Engineer: The target is a DUF6841 domain-containing protein from Paracoccaceae, and the binder is a 92-residue minibinder.

Target sequence: MAREIETFIEGYRKSLGEGDIESVVAAYRLPLPVIRPDRTVMVTEARVLHAEITKIIDTYRWAGMRTIAIGGLRIDGFDPGMHMVSLTWRPLNEIGEEVAAVDVTYAVRRTMGGARIAAVVAHNEERRRDPLISAWYHQLTSQVAEARRGKT

Starting binder: GPEEKAKRFPELMEQWRAAAAKIYDLIEQIKKASGAERSRLINELFDAMNEAFSIYQQIIAVYQGTEEEARGLDEIAEEAKSIYEQVMAIMN

What is the site like?

Analyst: It is mostly helical. The binder's helices 2 and 3 lie along a stretch of the target that presents hydrophobic I133, W136, Y137, L140 and V144, with R129 at one end and R148 at the other. The structures and binding outcomes here all come from prediction, and none is measured.

Engineer: What happens with Y56V, in the binder's helix 2?

Analyst: Y56 rests against target L140, Q143 and V144 and hydrogen-bonds to the backbone of L140 and V144. The mutation is expected to enhance affinity, so this becomes the best design so far. V56 touches only L140, and binder W16 loses its contact there, but binder I60 now meets target Q143, V144 and A147. The smaller side chain may let the helices settle closer, outweighing the lost hydrogen bonds.

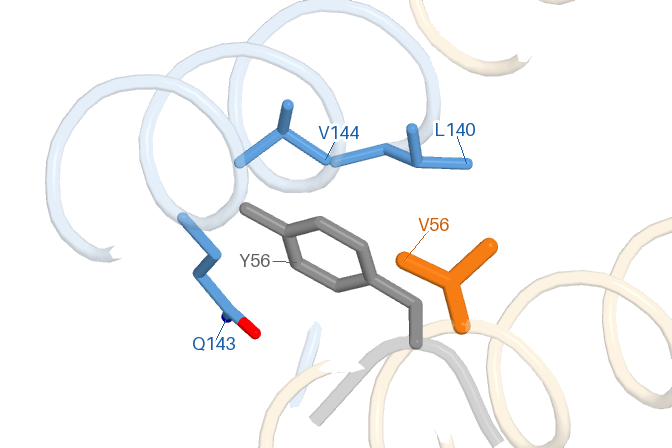
Y56V is shown beside target L140, Q143 and V144, with the old side chain gray, the new one orange and target residues blue. In every panel, a dashed line is a polar contact in that particular model; the text counts only contacts that most of the models share.

Engineer: How about Y84K with V87A, in helix 3?

Analyst: Y84 lies against target I133 and Y137, and V87 against I133. The pair is predicted to be tolerated, without benefit, and is not kept. K84 and A87 reach the same partners, while binder W16 regains target L140 and binder A70 loses target R148. Lysine's long carbon chain probably stands in for part of the ring.

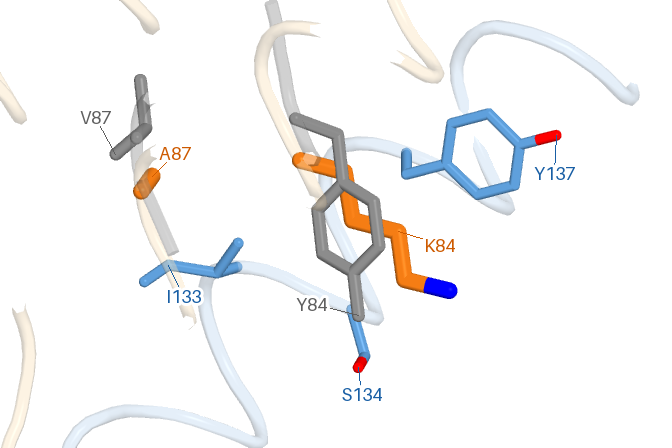
Y84K and V87A are shown with target I133, S134 and Y137.

Engineer: And N43D in helix 2 with M88R in helix 3?

Analyst: N43 hydrogen-bonds to target R129, and M88 touches target I133. This mutant is predicted to boost binding greatly, and both mutations carry forward. D43 forms salt bridges with target R36, R39 and R129, binder D47 gains contact with target K55, and R88 only grazes I133. A negative charge amid arginines is the likeliest explanation, though neither mutation is tested alone.

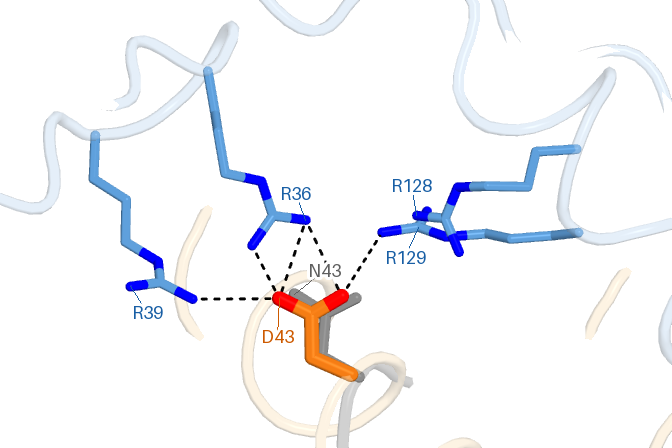
N43D is shown with target R36, R39, R128 and R129.

Engineer: What does N50G do in helix 2?

Analyst: N50 leans on target W62 and hydrogen-bonds to it. Removing the side chain is predicted to be advantageous, and G50 joins the best design so far. Glycine makes only faint contact with target W62 and W136. It usually costs helix stability, so the gain suggests that leaving room near these tryptophans is worth more than the hydrogen bond.

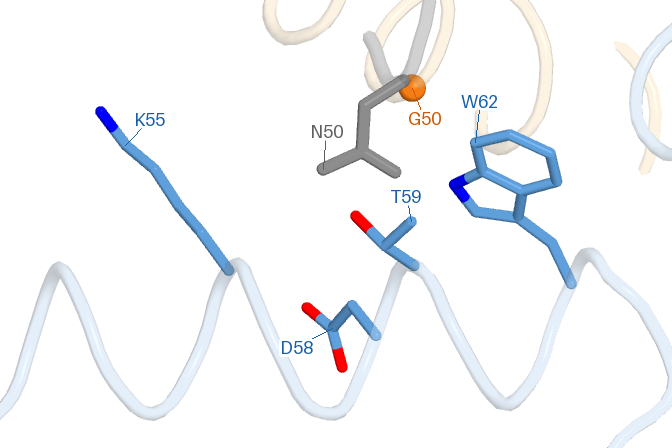
N50G appears alongside target K55, D58, T59 and W62.

Engineer: What about L73Q, in helix 3?

Analyst: L73 sits against target V144 and R148. Glutamine is predicted to be tolerated, with no real change, so leucine stays. Q73 keeps the same neighbours, perhaps because it is long enough to cover that surface while its amide stays near water.

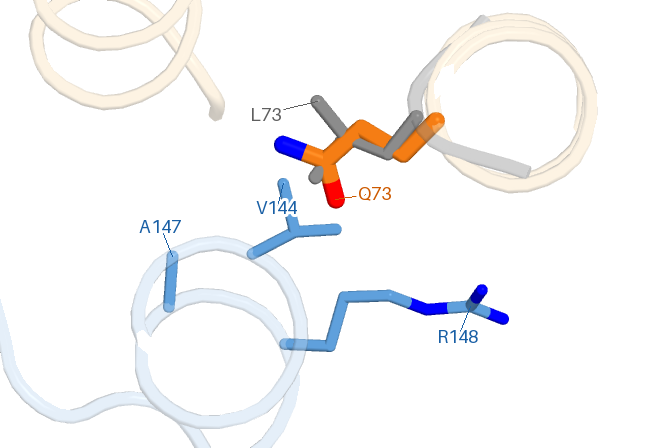
L73Q is shown with target V144, A147 and R148.

Engineer: How does Y63F fare, in the loop between helices 2 and 3?

Analyst: Y63 contacts target A147, R148 and K151. Predicted binding is essentially unchanged, and the mutation is left out. F63 touches the same residues, which suggests that the ring makes these contacts and the hydroxyl adds little.

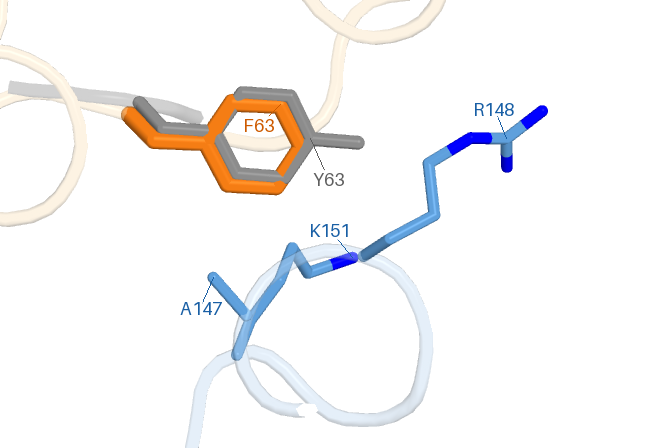
Y63F is shown near target A147, R148 and K151.

Engineer: Suppose D47H in helix 2 comes with D74E in helix 3?

Analyst: Both aspartates form salt bridges, D47 with target K55 and D74 with target R148. Together the mutations are expected to reduce affinity, so the aspartates remain. H47 and E74 hardly reach their partners, although binder W16 and A80 gain contact with target L140. Losing the bridges probably explains the drop: histidine lacks the negative charge, and glutamate may hold it in a less useful place. Their shares cannot be separated.

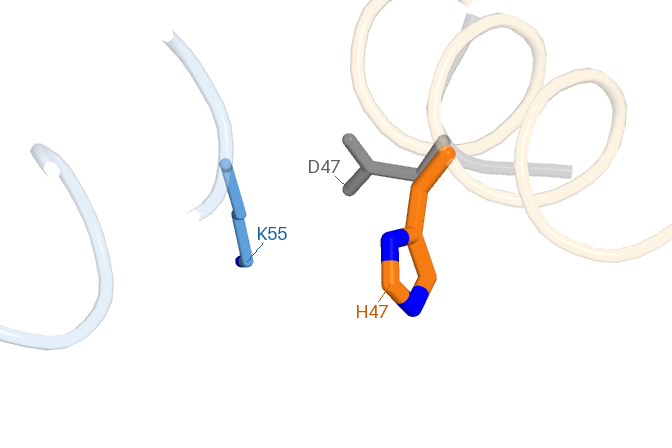
D47H is shown with target K55.

Engineer: And D47E, paired with I83L in helix 3?

Analyst: D47 has its bridge to target K55, and I83 rests on target W136. This mutant is predicted to be tolerated but no better, so it is set aside. E47 preserves the bridge, L83 still meets W136, and binder M49 picks up target I133. Position 47 seems to accept either acid.

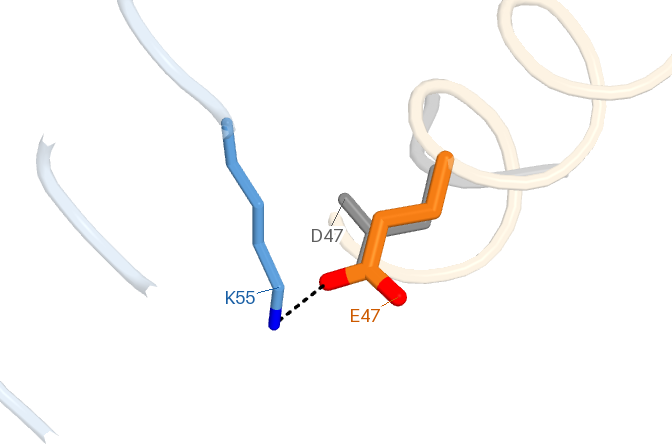
D47E appears beside target K55.

Engineer: What comes of W16Y in helix 1 with I42F in helix 2?

Analyst: W16 just brushes target L140, and I42 lies against target R129. The combination is predicted to diminish binding and is dropped. Y16 has no lasting target contact, while F42 stays on R129. Binder D43 gains a salt bridge to target R128, M49 a contact with target I133, and Q57 a hydrogen bond to target Q143. These contacts do not explain the loss; disturbed packing within the binder is one possibility.

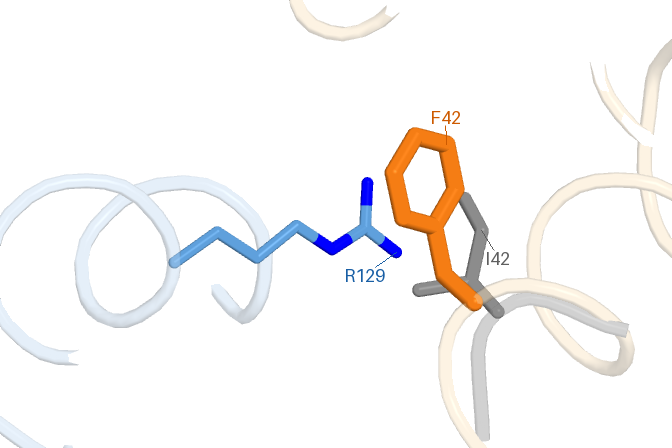
I42F is shown with target R129.

Engineer: What about P2A in helix 1 with E79N in helix 3?

Analyst: Neither residue touches the target consistently. No change in affinity is expected, and the best design so far stands. A2 and N79 also stay off the interface, which probably explains the indifference, although binder W16 gains contact with target L140.

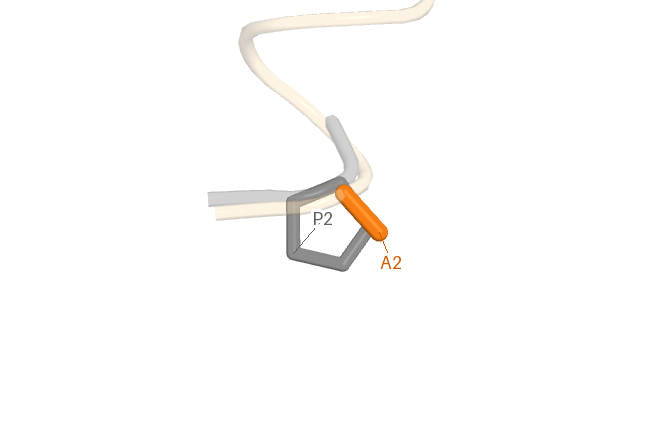
P2A is shown, with no target residue close enough to draw.

Engineer: How do Q57L in helix 2 and L73D in helix 3 do together?

Analyst: Q57 lightly touches target Q143, and L73 covers target V144 and R148. The pair is predicted to be severely damaging, and neither is kept. L57 settles on Q143 as binder F53 loses it, D73 keeps leucine's neighbours, and binder W16 gains target L140. Since glutamine is tolerated at 73, the trouble may be a short, charged side chain shedding water beside V144. L57 displacing F53 could also be responsible.

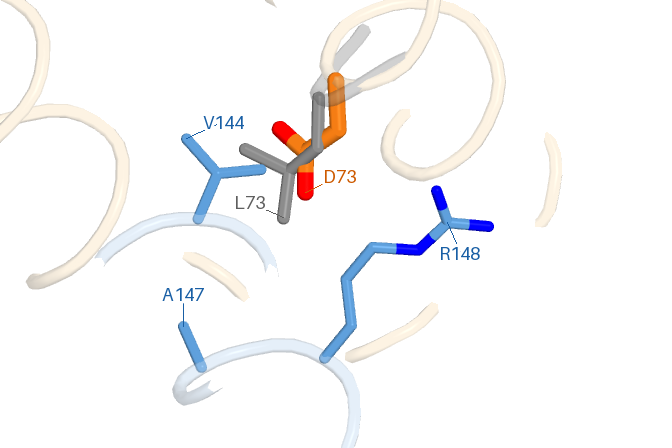
L73D is shown with target V144, A147 and R148.

Engineer: What does F46Y do, in helix 2?

Analyst: F46 nestles among target R129, L132 and I133. Adding the hydroxyl is expected to reduce affinity sharply, so phenylalanine stays. Y46 hydrogen-bonds to the backbone of R129 and still touches R129 and I133, but loses L132. The hydroxyl likely shifts the ring out of a snug hydrophobic fit, a cost the new bond cannot repay.

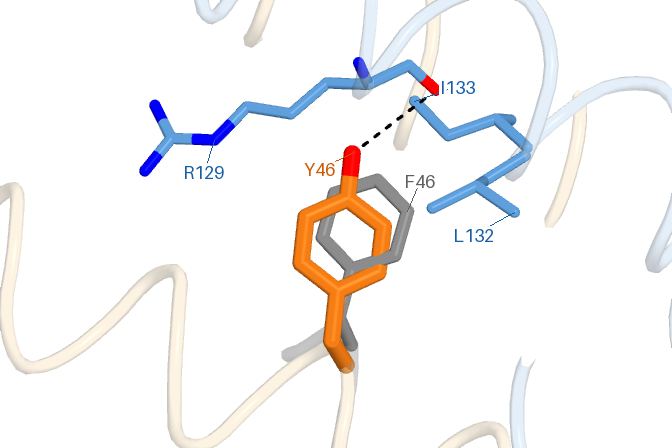
F46Y appears with target R129, L132 and I133.

Engineer: And A36F, near the start of helix 2?

Analyst: A36 touches target D38, in a loop. The mutation is predicted to diminish binding and is not adopted. F36 finds no partner beyond D38, and a bulky nonpolar ring is probably a poor neighbour for a carboxylate that favors water.

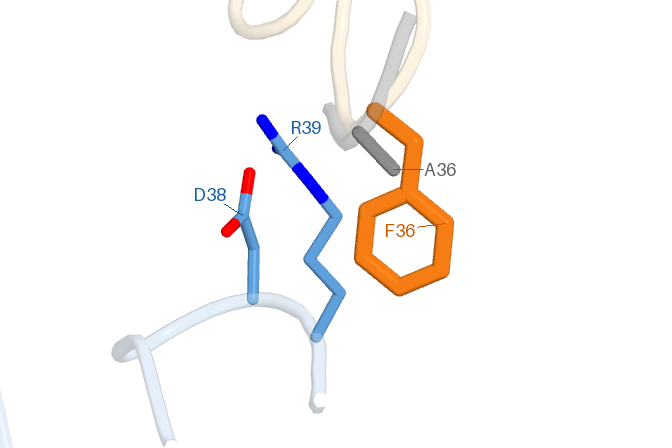
A36F is shown beside target D38 and R39.

Engineer: What happens with G50V?

Analyst: G50, in helix 2, only skims target W62 and W136. Valine is predicted to be highly damaging, so glycine remains. V50 presses directly on W62. Its branch sits right next to the backbone and has little freedom to turn away, so it may hold the helix off the target.

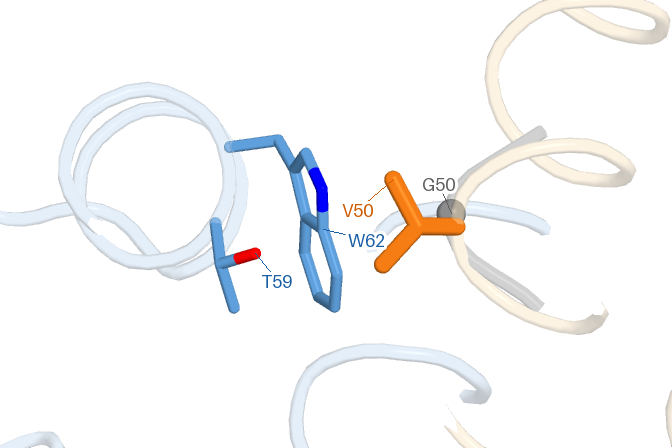
G50V is shown with target T59 and W62.

Engineer: How about K81F with V87A, both in helix 3?

Analyst: K81 lies against target Y137, and V87 against target I133. This mutant is expected to enhance affinity and becomes the best design so far. F81 and A87 keep those partners, while binder M49 gains target I133 and binder M91 gains target R129. An aromatic ring plausibly suits Y137 better than lysine does, and alanine may let its neighbours approach. V87A brings no predicted gain alongside Y84K, which hints at F81 without isolating it.

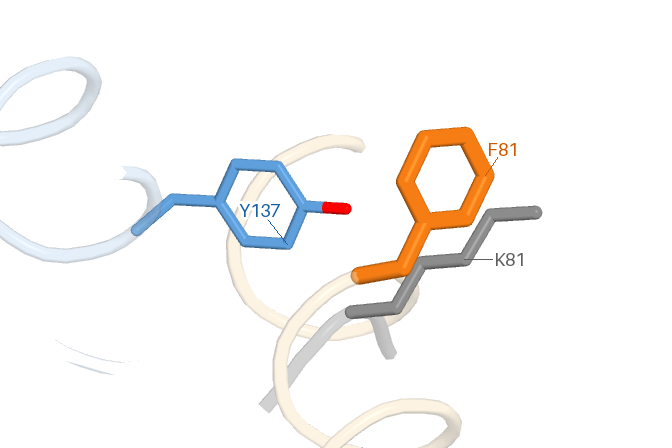
K81F is shown with target Y137.

Engineer: What about K5R with A20V, in helix 1?

Analyst: Neither K5 nor A20 has a stable contact with the target. The mutations are predicted to be tolerated, leaving binding about level, and are not carried forward. R5 and V20 make no such contact either, so they presumably lie too far from the site to matter.

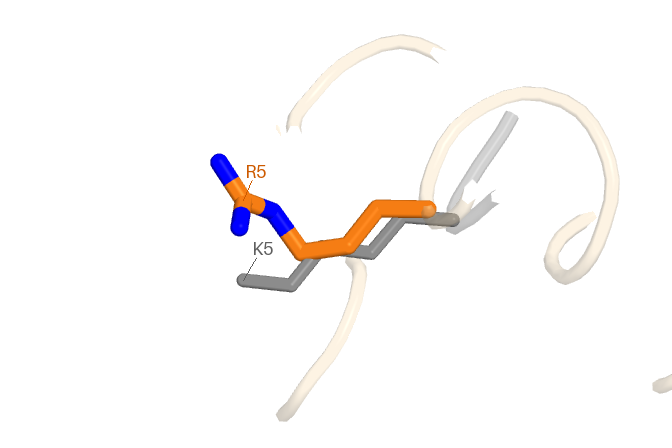
K5R is shown, with no target residue near enough to include.

Engineer: And G50W in helix 2 with R88H in helix 3?

Analyst: G50 scarcely meets target W62 and W136, while R88 now touches target I133 and forms a salt bridge with target D130. The pair is predicted to diminish binding and is discarded. W50 spreads over target T59, W62, A63 and W136, and binder S54 and Q57 also reach W62, Q57 with a hydrogen bond. However, H88 only grazes target D130, I133 and S134, binder F53 loses target Q143, and binder Y63 loses target R148. The lost bridge, a shift caused by the large ring, or both may outweigh the added contacts.

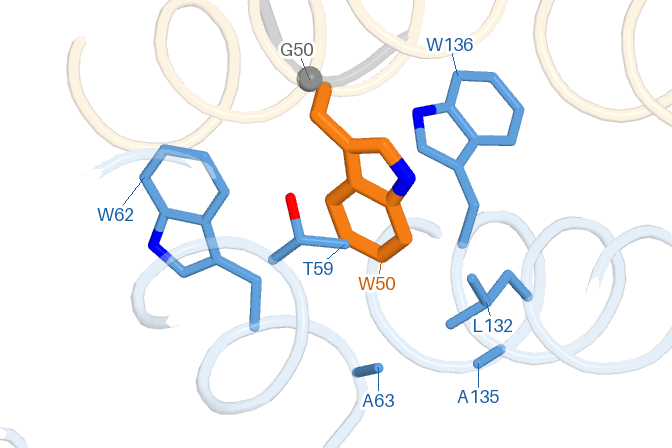
G50W is shown with target T59, W62, A63, L132, A135 and W136.

Engineer: Which design comes out best overall?

Analyst: The one carrying N43D, N50G, Y56V, K81F, V87A and M88R. It is predicted to bind far better than the starting design, and its interface is modelled with confidence.

Final binder: GPEEKAKRFPELMEQWRAAAAKIYDLIEQIKKASGAERSRLIDELFDAMGEAFSIVQQIIAVYQGTEEEARGLDEIAEEAFSIYEQARAIMN

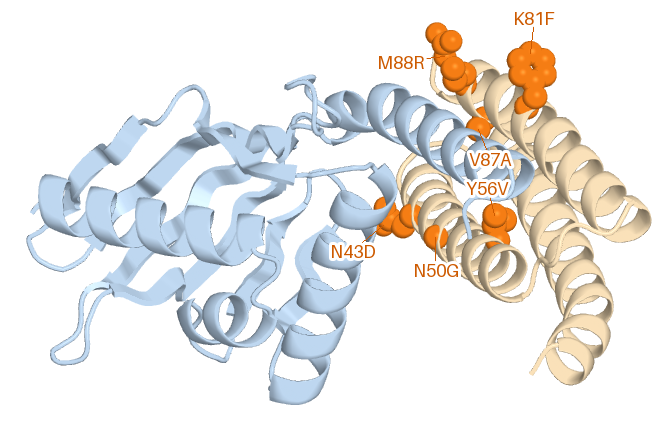
The whole final complex is shown with the target pale blue, the binder pale orange and the side chains that differ from the start as orange spheres.

Engineer: So what does this target want from a binder?

Analyst: The predictions favor a closely fitted hydrophobic centre. On binder helix 2, F46 meets target L132 and I133, M49 and F53 cover target W136, and a compact V56 sits on target L140, with I60 against target V144. On helix 3, aromatic F81 and Y84 meet target Y137 and a small A87 faces target I133, though lysine appears acceptable at 84.

Around that centre they favor complementary charges: binder D43 by target R36 and R39, an acid at 47 by target K55, D74 by target R148, and R88 by target D130. The support for these, as for F81 and A87, comes from paired mutations, so individual contributions are uncertain.

They prefer glycine at binder position 50, beside target W62, and weigh against valine there, a hydroxyl on F46 and a large ring at 36. Less certainly, they disfavor tryptophan at 50, aspartate at 73 with leucine at 57, and W16Y with I42F. In these models, an extra hydrogen bond or more contact is no guarantee of a gain, and a smaller side chain can fit the target better.